# Substitutions in a minibinder against an FeS cluster biogenesis domain-containing protein

The target is a bacterial FeS cluster biogenesis domain-containing protein.

Target sequence: MINVTKPAQEQVRMYFEGKEITPIRIFLNSAGCGGPSLAMALDEKKDTDAVFTFDEVEYIMDQNLLEKAGPVDIDFAGTGFRLESALKPAAGCKGCSGGTCGS

Starting minibinder sequence: SYYTETMFIPEDDPNVEKRELDYDGVEFPVSQEKIKKIGEFYEKEEDEDSTIYWYRIRVNNSNYDISILRRKKFGFYSVTVRKAPQ

Predicted structure:
């Protein structure tokens, strides 16, 4: 489940003011030693997406990712969109024998 | 608690150098030129339609990651900040 607060919905509408509305994808960044984190970008819908509509804007996320990360809460406070989820931060490079992180 | 913050920036934004993204009470720049000045680049991800640059920034004994994702198709990039593991 993706929840988008009213302030976040309003801010998204401001981004699209005078423009065609494009779906917003919530996706997983897993690069680096920091572990998984969620981010937002503009994208087109795919057949594998779950789609949630708030205030005529579609928010999309891969169905399998949503099952692992959900629920996802999107808010706007101050200067940016705050994304919270059930994902847990990695413990850095811990858990590797010898302490080596890939890159 | 664990969370990220994302700001969308039009590629032609005339005010990009004035914008800041607040995370954990710390204000971060959102132009790549300013981010390069305060952070250490450590990784780039690239495919046909997008690039992601990763920077590590140290503030007040805490580490933060900033990613810059560009998608040529849409004329925007997004800046995302998270707290980095210690």
């Amino acid at each position: 489940m993706i929840n988008v607060t009213k302030p976040a919905q309003e801010q998204v509408r401001m981004y699209f003011e005078g423009k065609e509305i494009t779906p917003i994808r919530i996706f997983l960044n897993s690069a680096g030693c920091g572990g998984p984190s969620l981010a937002m970008a503009l994208d087109e819908k795919k057949d594998t997406d779950a789609v949630f509509t708030f205030d005529e804007v579609e928010y999309i996320m891969d169905q399998n990712l949503l099952e692992k990360a959900g629920p996802v809460d999107i808010d706007f406070a101050g200067t940016g969109f705050r994304l919270e989820s059930a994902l847990k931060p990695a413990a850095g490079c811990k858990g590797c024998s010898g302490g080596t992180c890939g890159s | 608690s664990y969370y990220t913050e994302t700001m969308f920036i039009p590629e032609d934004d005339p005010n990009v150098e004035k914008r800041e993204l607040d995370y954990d009470g710390v204000e971060f720049p959102v132009s790549q030129e300013k981010i390069k000045k305060i952070g250490e680049f450590y990784e780039k991800e690239e495919d046909e339609d997008s690039t992601i640059y990763w920077y590590r920034i140290r503030v007040n004994n805490s580490n933060y990651d900033i990613s810059i994702l560009r998608r040529k198709k849409f004329g925007f990039y997004s800046v995302t900040v998270r707290k980095a593991p210690q």

All structures and binding effects are computed, not measured, and may be mistaken.

1. What Phe8Tyr, Leu69Lys and Phe76Tyr do together is reduce predicted binding relative to the parent (the best design so far, here the starting sequence). Binder Tyr8 still packs against target Tyr15, Met40, Ala41 and Phe81, but trades a hydrogen bond to Tyr15 for bonds to the Met40 and Ala41 backbone. Binder Tyr76 stays on target Leu42. Lys69 brings a charge beside the target's Phe27 ring, a plausible but unisolated cause of the decline. The parent is retained.

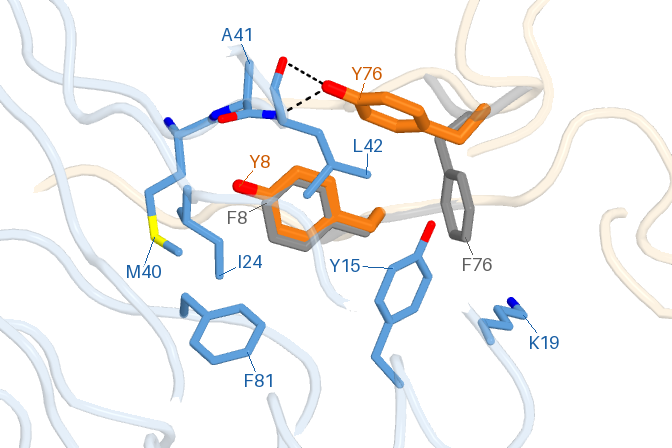
Phe8Tyr and Phe76Tyr near target Tyr15, Met40 and Leu42, with old side chains gray, new ones orange and target residues blue. Here and below, any dashes link polar atoms that lie close in one sampled model; the discussion ignores those that don't recur across predictions.

2. The candidate with Phe8Arg, Leu69Asn and Phe74Pro is a predicted regression from the parent and is discarded. Binder Arg8 leaves the hydrophobic patch around target Met40 for Leu42, and Asn69 exchanges packing on target Phe27 for a hydrogen bond to Asn29. Pro74 makes no lasting contact, and the nearby salt bridges from binder Arg71 and Lys73 to target Asp43 and Glu44 disappear. Losing so much nonpolar packing at once probably contributes.

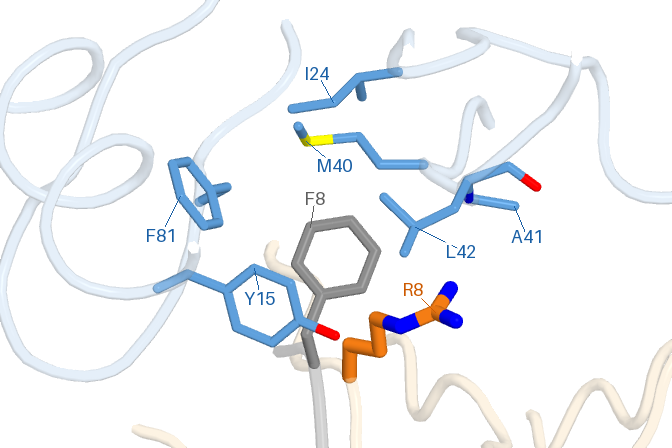
Phe8Arg with target Tyr15, Met40, Leu42 and Phe81.

3. Predicted binding after Tyr2Arg is about unchanged, and the parent stays. Near the binder's N terminus, Tyr2 hydrogen-bonds to the target's Pro36 backbone and rests on Pro89, whereas arginine only grazes target Leu83. The tyrosine's contacts therefore seem dispensable.

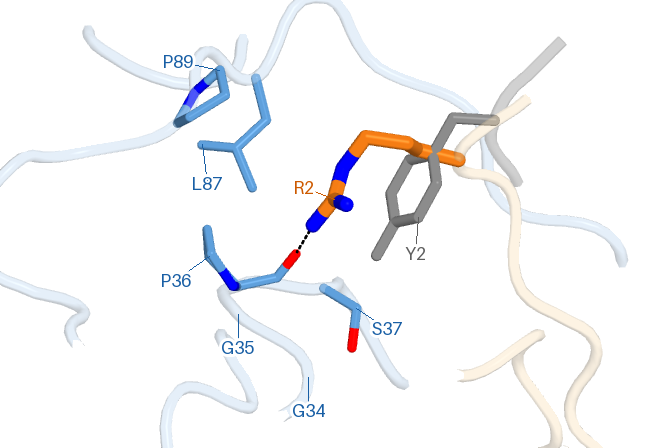
Tyr2Arg with target Pro36 and Pro89.

4. What Lys73His does, in the model, is leave binding much as it was, so it is not adopted. This binder loop residue loses its salt bridge to target Glu44, while binder Phe76 gains contact with target Lys19. The bridge may be worth little, as is common for ion pairs that compete with water.

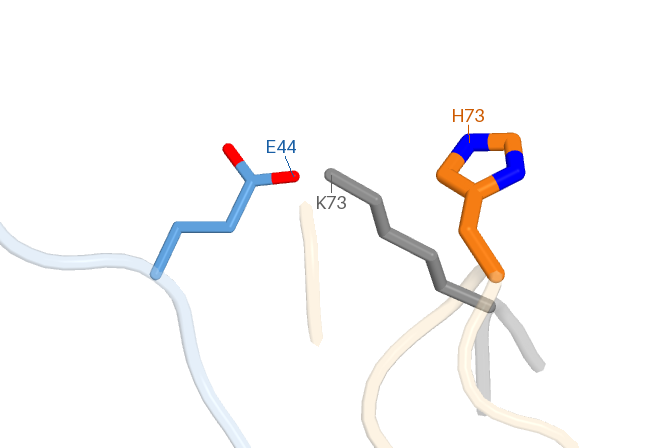
Lys73His with target Glu44.

5. The candidate with Tyr3Trp, Asp22Gln and Phe74Ser shows no clear predicted change from the parent, which stands. Binder Trp3 lies on target Arg82 and Glu84 as tyrosine does, and Gln22 preserves a main-chain hydrogen bond to target Thr79. Ser74 gives up most of the ring's packing on target Thr22, Leu42 and Asp43, and the Lys73 salt bridge goes too. New contacts from binder Phe8 and Phe76 may compensate.

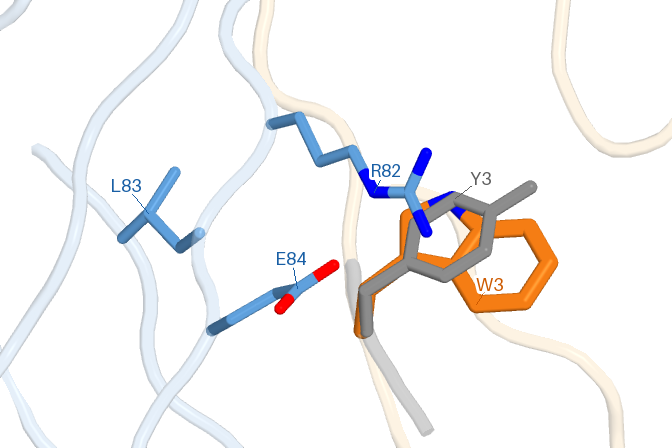
Tyr3Trp with target Arg82, Leu83 and Glu84.

6. Modelled binding after Thr4Val, Glu43Ala and Phe76Tyr is essentially the same, and none is kept. Lacking a hydroxyl, binder Val4 loses the bond to the target's Leu38 backbone, but it keeps its main-chain pairing with target Leu83 and packs against that residue. Ala43 lets go of target Ala31, while Tyr76 adds a bond to the target's Leu42 backbone. These gains and losses may cancel.

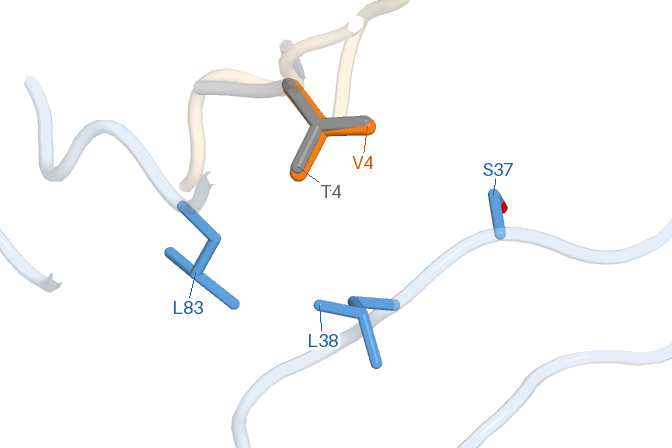
Thr4Val with target Ser37, Leu38 and Leu83.

7. What Leu69Phe, Phe74Tyr and Pro85Phe do is leave predicted binding about level, and the parent continues. Binder Phe69 covers target Ala41 as well as Phe27, Tyr74 reproduces the old ring's contacts, and position 85 shifts from target Gly34 to Pro89. The larger side chains appear to fit without a net benefit.

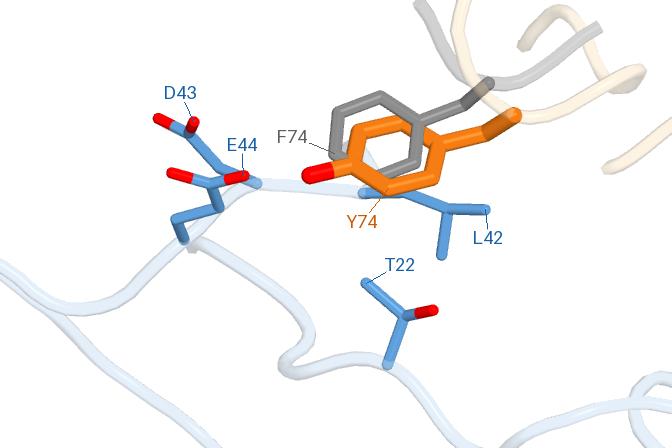
Phe74Tyr with target Thr22, Leu42 and Asp43.

8. The candidate with binder Arg82Glu is predicted to match the parent and is not taken further. Glutamate keeps the hydrogen bond to target Ser37 but loses arginine's packing on target Gly34 and its bond to the Gly35 backbone. Tolerance of a charge reversal suggests that this uncharged stretch of the target has no need of a cation.

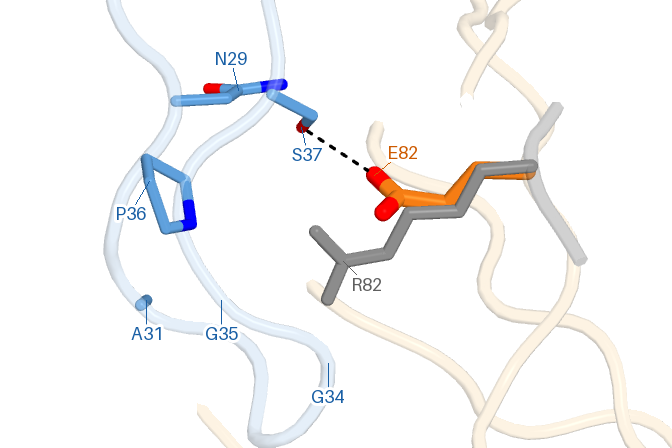
Binder Arg82Glu with target Gly34, Gly35 and Ser37.

9. Predicted binding after Glu5Ile is improved, and this candidate becomes the parent. In the binder's first strand, glutamate packs only against target Arg82, whereas isoleucine also reaches Gly80 and Phe81. Neighbouring binder Thr6 gains packing and a hydrogen bond at target Met40, although binder Leu21 eases off target Thr79. The gain belongs to this substitution alone, perhaps because a nonpolar, β-branched residue both covers the target strand and steadies the binder strand paired with it.

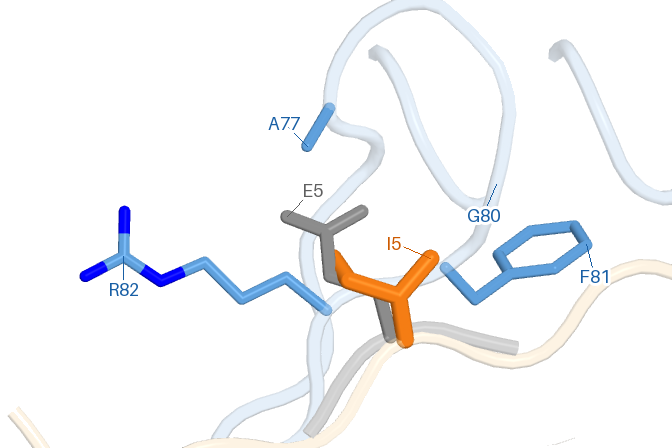
Glu5Ile with target Gly80, Phe81 and Arg82.

10. What Thr4Asn, Phe8Ile and Leu21Tyr do is weaken modelled binding, so they are dropped. Binder Asn4 preserves threonine's hydrogen bonds, and position 21 remains at the margin of target Thr79. Ile8 holds target Tyr15 but no longer reaches Met40, Ala41 or Phe81, and binder Thr6 loses its bond to the Met40 backbone. Poorer coverage of that patch is one possible cause, though no substitution is isolated.

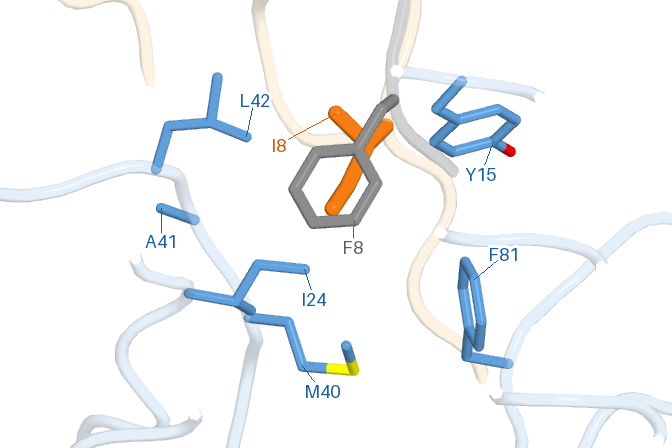
Phe8Ile with target Tyr15, Met40, Ala41 and Phe81.

11. The candidate with Thr6Ser, Tyr42Leu and Ser78Arg is a large predicted regression from the parent and is rejected. Binder positions 6 and 78 both lose their hydrogen bonds to the target's Met40 backbone, and Ser6 also lacks threonine's packing there. Arg78 only brushes its target neighbours, binder Leu69 comes off target Phe27 and Ala41, and binder position 42 stays peripheral. A long, charged residue in a serine's space may push the surfaces apart, but the other substitutions could share the blame.

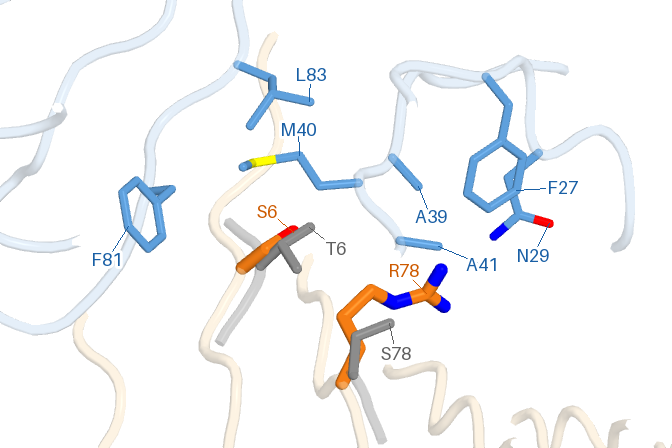
Thr6Ser and Ser78Arg with target Phe27, Ala39, Met40 and Phe81.

12. Computed binding after Met7Lys, Asp22Glu and Lys34Leu is about unchanged, and the parent is retained. Binder Lys7 replaces packing on target Thr79 with a hydrogen bond to its backbone, possibly an even exchange. Glu22 keeps its main-chain bond to the same threonine but stops packing on it. Position 34, in the binder's helix, has no stable target contact in either form.

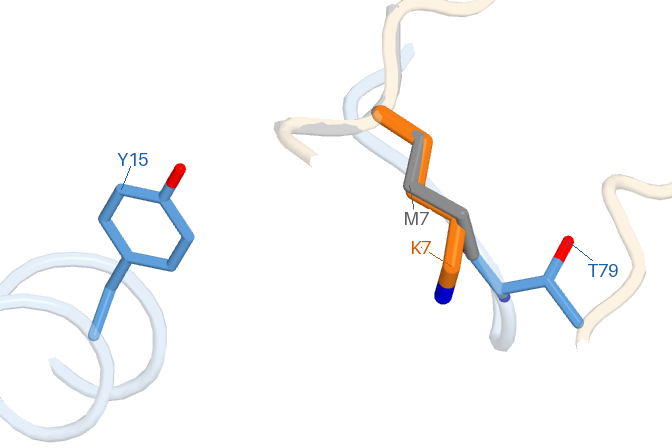
Met7Lys with target Tyr15 and Thr79.

13. What Glu20Tyr, Tyr42Phe and Phe76Val do is strengthen predicted binding, and all pass into the new parent. Binder Phe42 settles on target Ala31, where tyrosine only skims Gly32, and adjacent binder Glu43 gains a bond to the Gly32 backbone. Val76 keeps target Leu42 while releasing Lys19, and position 20 still scarcely meets target Thr79. Removing the hydroxyl at binder position 42 may allow a closer fit to the target loop, but the credit cannot be divided.

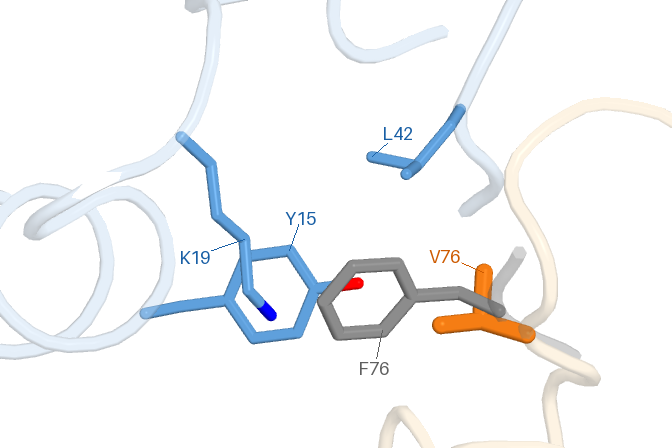
Phe76Val with target Tyr15, Lys19 and Leu42.

14. The candidate with Glu43Arg, Arg71Leu and Ser78Asp is predicted to bind less well than the parent and is set aside. Binder Arg43 loses the bond to target Gly32. Leu71 offers nonpolar packing in place of a salt bridge to target Asp43 and a bond to the Leu42 backbone. Neither Asp78 nor binder Thr6 now bonds to the target's Met40 backbone. A carboxylate cannot donate a hydrogen bond as serine can and is costly to bury, which may explain part of the loss.

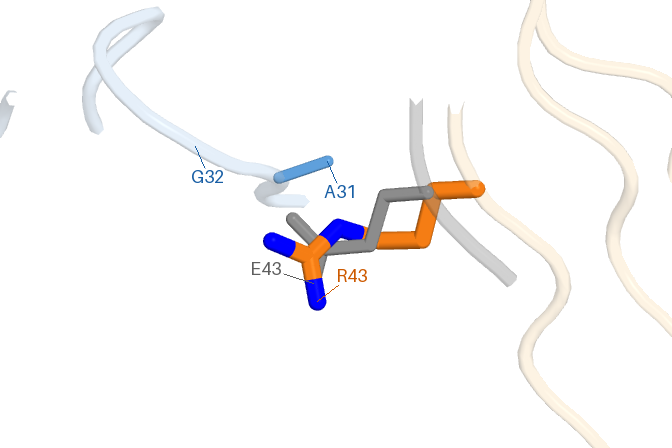
Glu43Arg with target Ala31 and Gly32.

15. Expected binding after Phe8Leu, Tyr23Phe and Glu43Ala is much the same, so the parent stays. Binder Leu8 keeps target Tyr15 and Met40 but not Ala41 or Phe81, and binder Thr6 loses its bond to Met40. Ala43 largely withdraws from target Ala31 and Gly32, and binder position 23 remains off the interface. The lost contacts do not explain the level result, but they suggest that a ring at position 8 is optional.

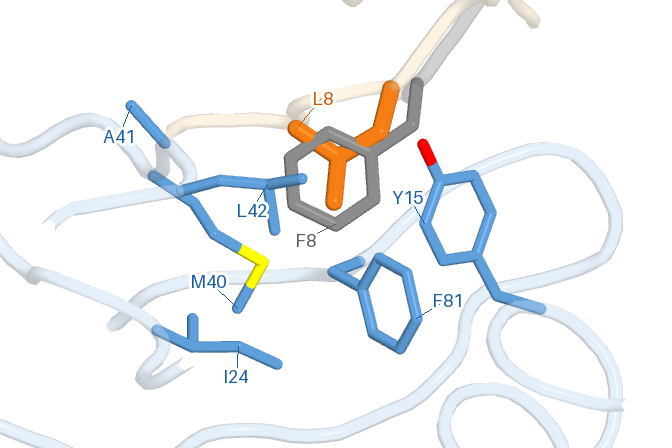
Phe8Leu with target Tyr15, Met40, Ala41 and Phe81.

16. What Tyr3Phe, Glu43Val and Phe74Trp do is leave modelled binding roughly where it was, and they are not carried forward. Binder Phe3 keeps target Arg82 but loses Glu84, and Val43 barely reaches target Ala31 and Gly32. The larger Trp74 extends its packing to target Glu44. These positions seem permissive, although opposing effects could be hidden.

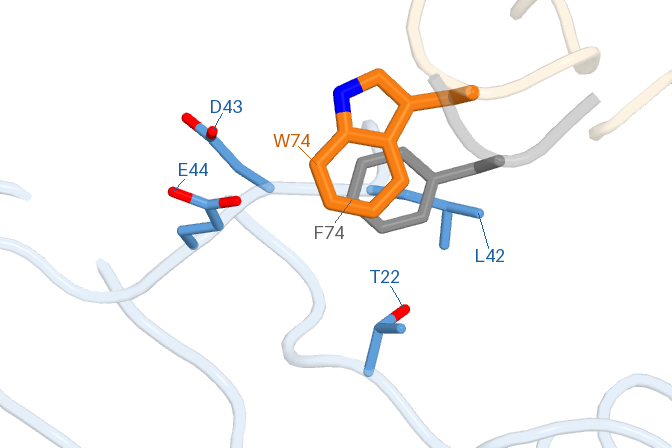
Phe74Trp with target Thr22, Leu42, Asp43 and Glu44.

17. The candidate with Glu45Leu, Asp65Glu and Lys83Arg brings no appreciable predicted change, and the parent is kept. The longer Glu65 reaches target Gly32 and bonds to the backbone of Cys33 and Gly34, but binder Glu43 loses its hold on the same loop. Leu45 remains marginal and Arg83 makes no steady contact. One attachment to this glycine-rich loop may simply replace another.

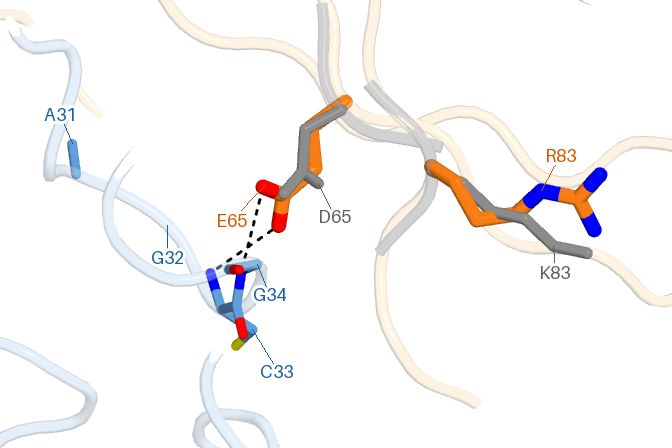
Asp65Glu and Lys83Arg with target Ala31, Gly32, Cys33 and Gly34.

18. Predicted binding after Met7Lys, Phe8Leu and Asp22Glu is improved, and all are adopted. Binder Lys7 bonds to the target's Thr79 backbone, while Glu22 this time retains both its bond and its packing there. Leu8 moves from the patch around target Met40 to Leu42, and binder Tyr2 and Thr4 gain contacts with target Gly35 and Ser37, respectively. Each substitution also occurs in a neutral candidate (12 or 15), so the gain may depend on their combination or background, perhaps through a reseating of the first strand.

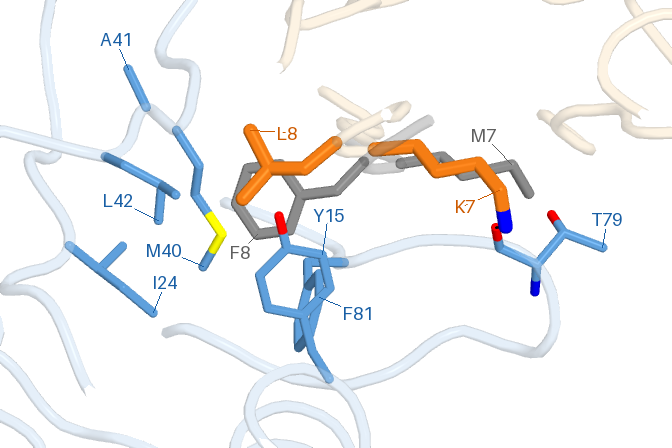
Phe8Leu and Met7Lys with target Tyr15, Met40, Leu42 and Thr79.

Candidate 18 is the best design overall. It carries Glu5Ile, Met7Lys, Phe8Leu, Glu20Tyr, Asp22Glu, Tyr42Phe and Phe76Val, has a confidently modelled interface, and is predicted to bind far better than the starting design.

Final sequence: SYYTITKLIPEDDPNVEKRYLEYDGVEFPVSQEKIKKIGEFFEKEEDEDSTIYWYRIRVNNSNYDISILRRKKFGVYSVTVRKAPQ

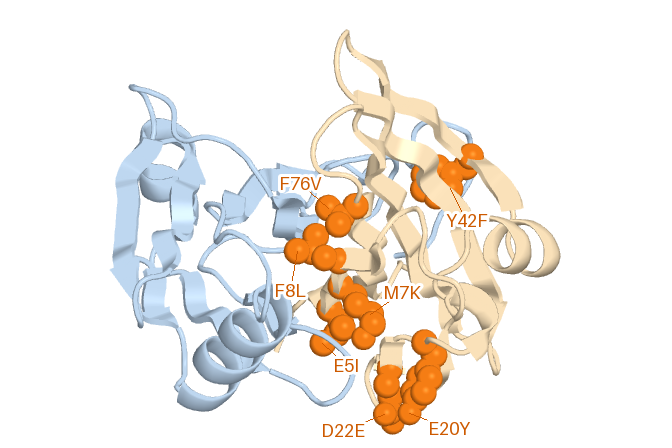
The final complex, with the target pale blue, the binder pale orange and side chains that differ from the start as orange spheres.

The predictions favor a binder whose first strand pairs, through the main chain of positions 4 and 6, with target Leu83 and Phe81. Between them, nonpolar, β-branched Ile5 is the only improvement traced to a single substitution. A small hydroxyl side chain appears to suit binder position 78, which joins Thr6 in bonding to the target's Met40 backbone. Around this core, the favored design places nonpolar residues at binder position 69 against target Phe27, at 8 and 76 against target Leu42, and at 42 against target Ala31. Binder Lys7 and Glu22 engage target Thr79, and binder Arg71 pairs with target Asp43.

The predictions disfavor charge at binder position 78, polar or charged residues at 69, and tyrosine, arginine or isoleucine at 8, although each warning comes from candidates with several substitutions. Binder positions 2, 3, 73 and 82 tolerate the replacements tried, and larger aromatic residues at 74 or 85 bring no evident predicted gain.